Substitutions in a minibinder against a Pontibacter lipocalin-like protein

The target was a lipocalin-like domain-containing protein from Pontibacter.

Target sequence: MKKIWGLAAMATILLGLATGCAKSDEDMQPVTKENGLRESVQGKWRIERVNNKLCRGGTCTSVMYTGTANDYFEFKPDSAYLQRASMQSSNSVYRDSFKADYSQPNSFVLSNFGWSARFRVMHRDQRLLVLEGIYYGSDPSAIFTDTYYLYR

Starting binder sequence: ESKEELLEKLLSAFFKIFPEKVNNMSPKQKNKVYEELLEAVDDIADDGGDPEILSDEHLEKIIKEIIKKVEEEDE

Modelled complex:
């Protein structure tokens, strides 16, 4: 697979002209919308799986958690809700709410009391949303990375 | 180093045995589990225990008690 940029396609990014005239169906959204990410992630997403990773001092461990029918990640304009099964009771679920801050074009911050993480969009289309949430432990060498594979 | 090896074993066991807990914990809770595991490793080493002989059952017990403590502290 090679990049098809031998013509003026790459110059579009460098020059800011319409040399990337390969407009495509992916340009269905207004490009001038500052909160395009906010709008595109809105709604309830089911959780297919979560890759929970912790790296410390160059050593990493991870585990894949398979989503259940009750699991979801829901995004609203200024808030988000995460629901997952609870280990404390077989019939209970964990549900948490967050303030959402969409100040960046390809990432957002979710926060609540005592929790904050930056989520980066790794892949997005109409059916699939892959988010990488990064946060740090009590020392800077402990880096948690939770990757959510969401669908609807 | 034996402390680092035991910590890596405990962290790995936390992720492998309790994936639902890992998935459902907030960053604050995961960080608190991390802190409690650091303390447990230090306590084991200070008592002159042999971390190399800890069975998987002992690792699971240590982790389960830490998870319970962390979940109770946030209630």
């Amino acid at each position: 697979m090679k990049k098809i940029w031998g013509l003026a396609a790459m110059a579009t990014i460098l020059l800011g002209l319409a040399t990337g005239c390969a407009k495509s169906d992916e340009d269905m959204q207004p490009v001038t919308k500052e909160n395009g990410l906010r709008e595109s992630v809105q709604g309830k997403w089911r959780i297919e799986r979560v890759n929970n990773k912790l790296c410390r001092g160059g050593t990493c461990t991870s585990v894949m958690y398979t989503g259940t029918a009750n699991d979801y990640f829901e995004f609203k304009p200024d808030s988000a809700y995460l629901q997952r099964a609870s280990m404390q009771s077989s019939n209970s679920v964990y549900r948490d709410s967050f303030k959402a801050d969409y100040s960046q074009p390809n990432s957002f911050v979710l926060s609540n009391f005592g929790w904050s993480a930056r989520f980066r969009v790794m892949h997005r289309d109409q059916r699939l949303l892959v988010l990488e949430g990064i946060y740090y432990g009590s020392d800077p060498s402990a880096i948690f990375t939770d990757t959510y594979y969401l669908y609807r | 180093e034996s402390k680092e090896e035991l910590l890596e074993k405990l962290l790995s066991a936390f992720f492998k045995i309790f994936p639902e807990k890992v998935n459902n914990m907030s960053p604050k809770q995961k960080n608190k589990v991390y802190e409690e595991l650091l303390e447990a490793v230090d306590d084991i080493a200070d008592d002159g225990g042999d971390p190399e002989i800890l069975s998987d059952e002992h690792l699971e017990k240590i982790i389960k008690e830490i998870i319970k403590k962390v979940e109770e502290e946030d209630e």

All structures and outcomes described here were computed, and none has been tested by experiment.

(1) N23E was predicted to be severely damaging. Binder Asn23, in helix 2, had rested against target Tyr65 and made a backbone hydrogen bond with Arg84, but the mutant had no reliable bound pose. A carboxylate probably suited this site poorly, with the target's Val50 and acidic Asp71 nearby. The starting sequence remained the working design.

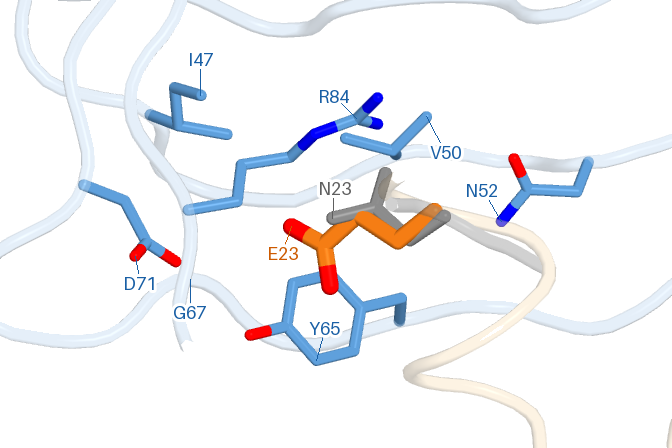
N23E overlaid on the earlier pose near target Val50, Tyr65, Asp71 and Arg84, with the old side chain gray, the new one orange and target residues blue. The close-ups each come from a single predicted structure, whose polar contacts are dashed; the description keeps to bonds found in a majority of the models.

(2) L7D+E20M+N24K+P27V was also predicted to be very damaging. Binder Leu7 had lain against target Arg56, Glu20 against Met87, and Pro27 against Trp115 and Tyr135, while Asn24 only grazed the surface. The mutant could not be placed with confidence, and no single substitution could be blamed.

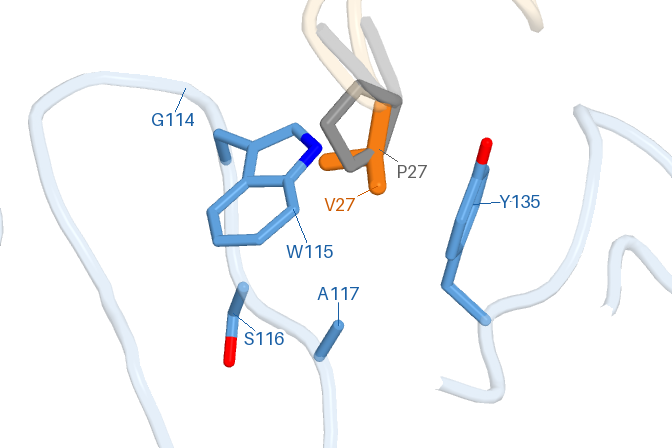
P27V overlaid on the earlier pose beside target Trp115 and Tyr135.

(3) For F15Q, the prediction was heavily damaging. The binder's Phe15, in helix 1, had covered target Lys53, Leu54 and the strand from Thr61 to Val63. With glutamine no convincing complex formed, presumably because a flexible amide could not replace the ring's broad nonpolar face.

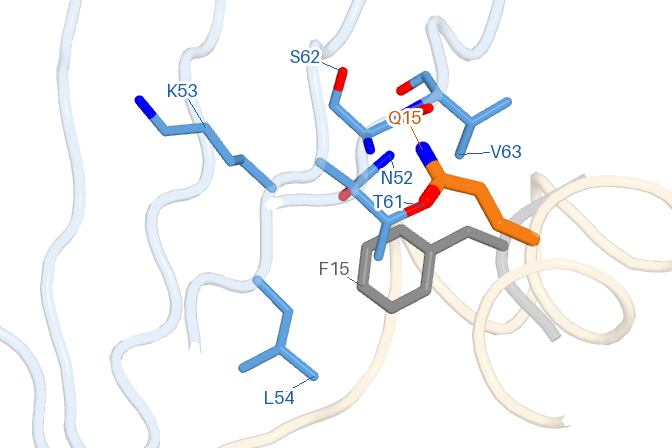
F15Q overlaid on the earlier pose among target Lys53, Leu54, Thr61 and Val63.

(4) E8Q was predicted to be strongly advantageous and became the working design. In helix 1, binder Glu8 had scarcely reached target Thr59, whereas Gln8 settled against it. A neutral amide may have been cheaper to shield from water than a carboxylate, although this modest contact hardly explained so large a gain.

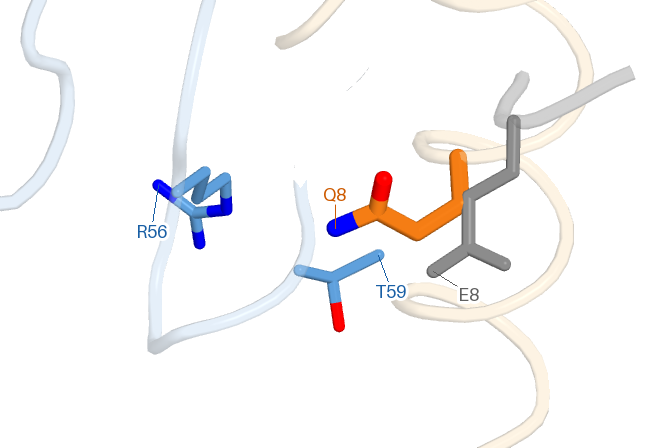
E8Q beside target Arg56 and Thr59.

(5) K30G proved very damaging in the prediction, leaving no dependable pose. From helix 3, binder Lys30 had hydrogen-bonded to target Tyr135, lain against Phe144 and formed a salt bridge with Asp146. Glycine offered neither the charge nor the aliphatic stem, and may also have loosened the helix.

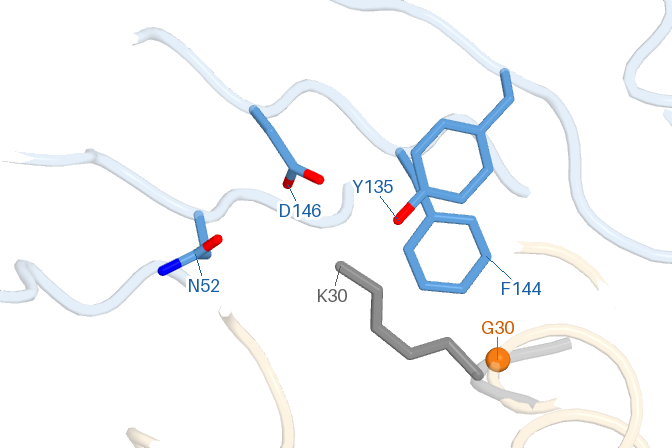
K30G overlaid on the earlier pose near target Tyr135, Phe144 and Asp146.

(6) Y34Q was likewise predicted to be severely damaging. Binder Tyr34, a turn further along helix 3, had hydrogen-bonded to target Arg56 and Asp139 while packing against both and against Ala142. The mutant's placement was uncertain, suggesting that a polar tip was insufficient without the ring's reach and surface.

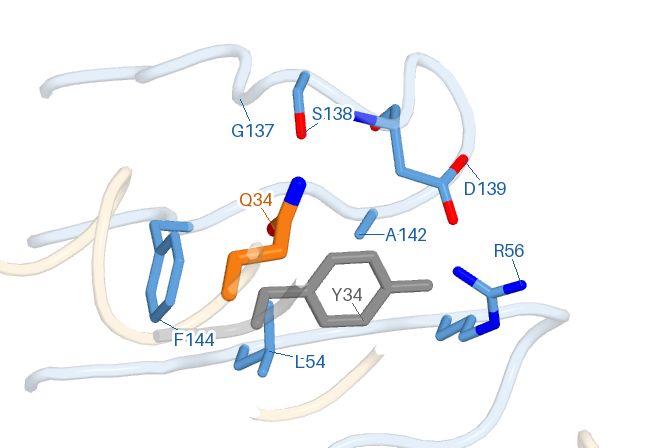
Y34Q among target Arg56, Asp139, Ala142 and Phe144.

(7) E20K was predicted to be advantageous and was carried forward. Old and new side chains in helix 2 both leaned on target Met87, and binder Asn31 lost a hydrogen bond to the backbone of target Ser138. The contacts thus did not explain the gain, which may have come from the change in charge.

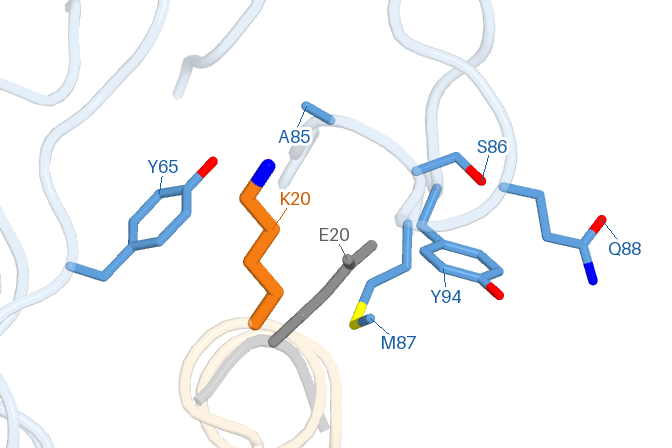
E20K near target Tyr65, Ser86 and Met87.

(8) K20Y was predicted to be tolerated, with no real change, so lysine stayed. Tyrosine kept the contact with target Met87 and added Tyr65. Binder Asn23 and Asn31 also gained hydrogen bonds to target Asn52 and the Ser138 backbone, respectively. Since a neutral residue served equally well, the preceding gain probably owed more to removing glutamate than to adding a positive charge.

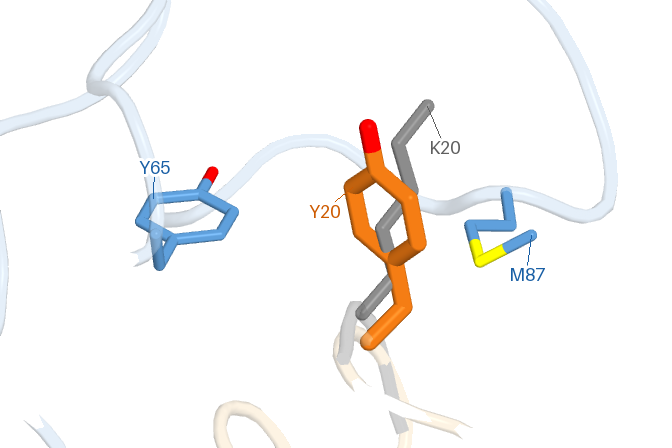
K20Y against target Tyr65 and Met87.

(9) The prediction for E4Y+L7Q+K20V+E35S was that it would be tolerated, without net benefit, and it was not adopted. Binder Tyr4 replaced a salt bridge to target Arg56 with packing and a hydrogen bond to its backbone, and binder Gln7 and Gln8 also hydrogen-bonded to that arginine. Ser35 preserved the bond Glu35 had made to target Ser138. However, Val20 gave up target Met87 and binder Val22 left target Val63, so gains and losses may have cancelled.

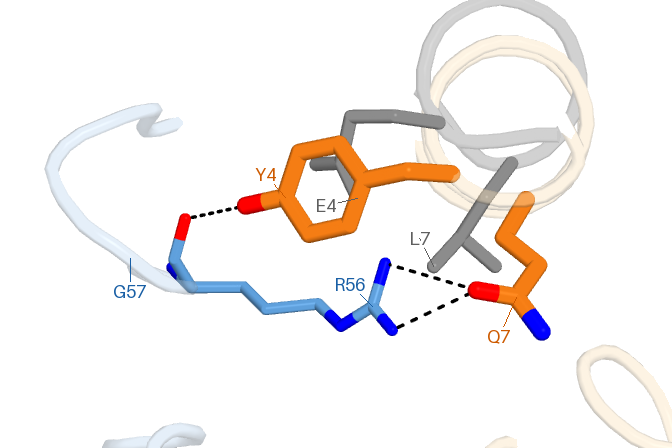
E4Y and L7Q beside target Arg56 and Gly57.

(10) L7I was predicted to be tolerated, leaving the working design unchanged. Isoleucine lay against target Arg56 as leucine had, suggesting that this contact was insensitive to branching. New hydrogen bonds from binder Gln8, Asn23 and Asn31 brought no evident benefit.

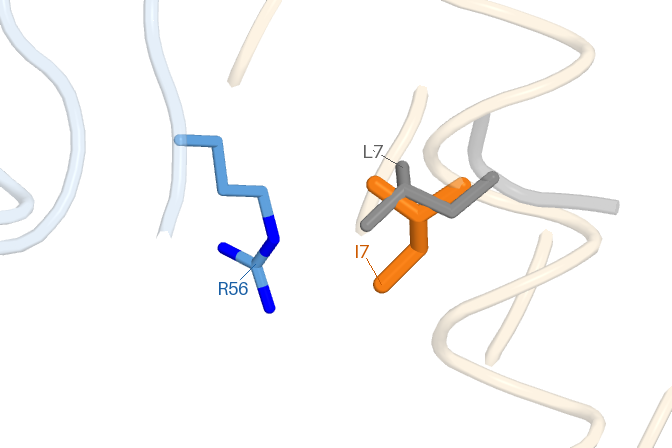
L7I against target Arg56.

(11) L11I+N23F+N31I+E39K was predicted to be advantageous and became the working design. Binder Ile11 retained leucine's contact with target Leu54. Phe23 lacked asparagine's backbone hydrogen bond but spread over target Val50, Tyr65, Asp71 and Arg84. In helix 3, Asn31 had touched target Gly137 and Phe144, and Ile31 additionally reached Trp115, Tyr135 and Tyr136. Position 39 made no lasting contact before or after, and binder Glu35 lost its bond to target Ser138. Wider nonpolar coverage of the target's aromatic residues was a plausible cause, though no substitution was tested alone.

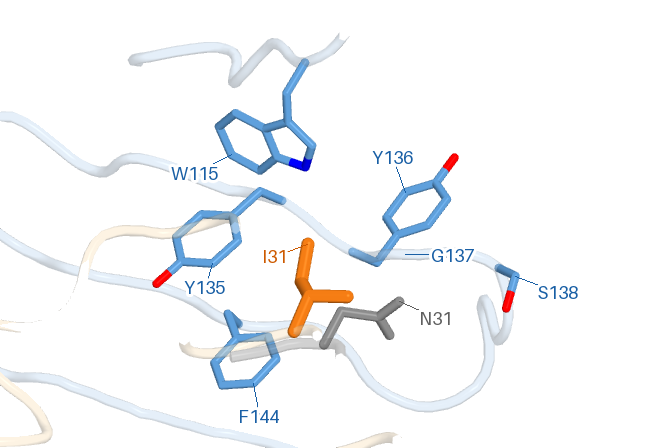
N31I among target Trp115, Tyr135, Tyr136, Gly137 and Phe144.

(12) S12A, predicted to be tolerated, made little difference and was not kept. Serine and alanine in helix 1 both merely brushed target Thr61, so the hydroxyl appeared dispensable.

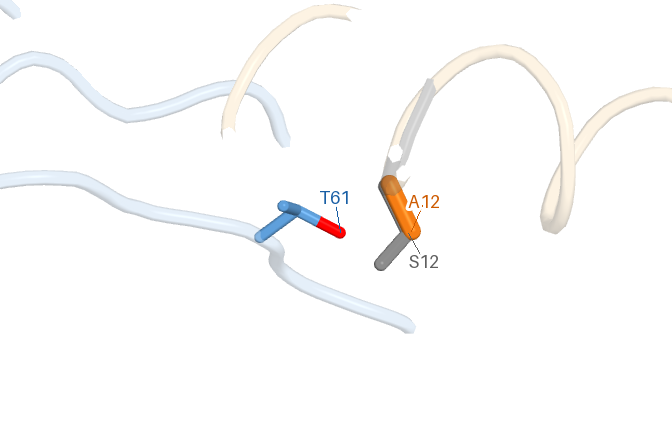
S12A near target Thr61.

(13) L38E was predicted to be tolerated but no better, and leucine was retained. In helix 3, binder Leu38 had only skimmed target Arg56 and Asp139. Glutamate formed a salt bridge with the arginine but also approached the aspartate, so repulsion may have offset attraction. Binder Glu35 regained its bond to target Ser138.

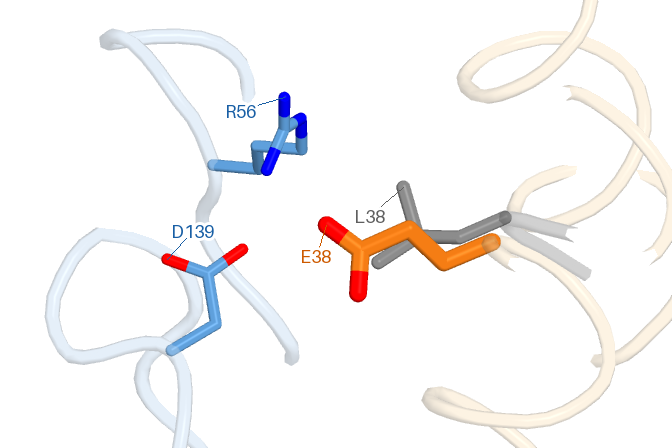
L38E near target Arg56 and Asp139.

(14) I11F+F23M+K28E+K30T was predicted to be severely damaging, with no trustworthy pose. It altered binder Ile11 on target Leu54, Phe23 on the Tyr65 patch, and Lys28, which barely met target Phe113. It also removed Lys30, the partner of target Asp146. Given the K30G result, that loss might have sufficed, but the other substitutions could have contributed.

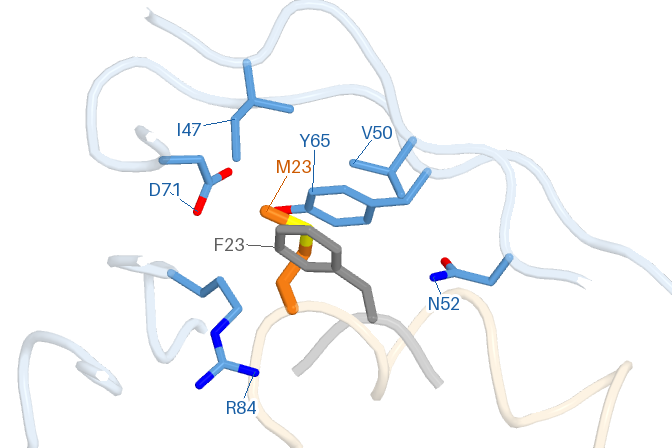
F23M overlaid on the earlier pose near target Val50, Tyr65, Asp71 and Arg84.

(15) E71I was predicted to be tolerated, with no appreciable effect, and was set aside. Binder Glu71, in helix 4, had hydrogen-bonded to target Gln88 in the starting design, but by now neither it nor isoleucine made a stable contact. New hydrogen bonds from binder Lys30 and Glu35 to target Asn52 and Ser138, respectively, gave no advantage.

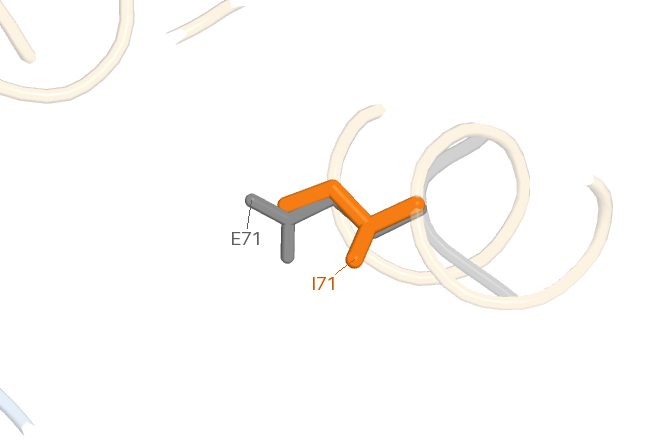
E71I, with no target residue close enough to be drawn.

(16) L59I was predicted to be tolerated, again without gain, and was not retained. Neither side chain in binder helix 4 engaged the target steadily, consistent with the unchanged outcome.

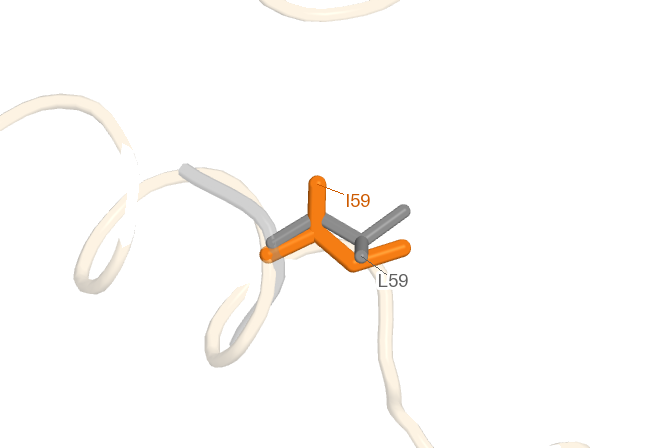
L59I, with the old binder overlaid on the new pose and no target residue close enough to be drawn.

The best design was therefore mutant 11, carrying E8Q+L11I+E20K+N23F+N31I+E39K. It was predicted to be far better than the start, with a confidently modelled interface.

Final binder sequence: ESKEELLQKLISAFFKIFPKKVFNMSPKQKIKVYEELLKAVDDIADDGGDPEILSDEHLEKIIKEIIKKVEEEDE

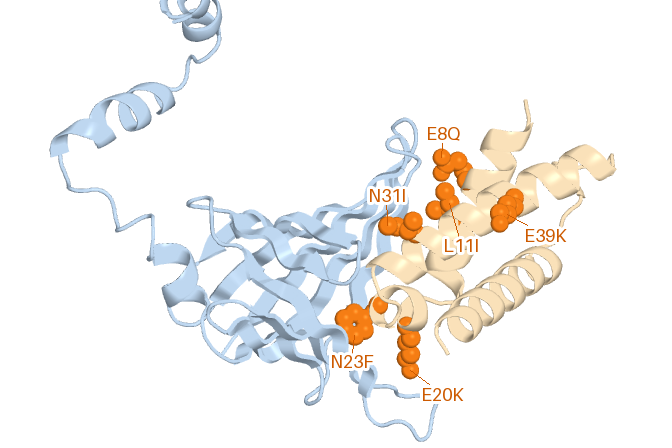
The final complex, with the target pale blue, the binder pale orange and side chains differing from the start as orange spheres.

Overall, the predictions favored three binder anchors: an aromatic Phe15 over the target strands bearing Leu54 and Val63, a long, positive Lys30 at target Asp146 and Tyr135, and Tyr34 bridging target Arg56 and Asp139. Around these, they favored a neutral Gln8 against target Thr59 and lysine or tyrosine at position 20 beside target Met87. Nonpolar Phe23 on target Tyr65 and Ile31 among Trp115, Tyr135 and Phe144 were favored as part of a group, while Ile11 on Leu54 and Pro27 on Trp115 and Tyr135 extended the nonpolar contact.

The predictions argued against stripping the anchors of their rings or charge, and against glutamate at binder positions 8, 20 and especially 23. Extra polar contacts to target Arg56 and conservative changes at the periphery brought no predicted reward.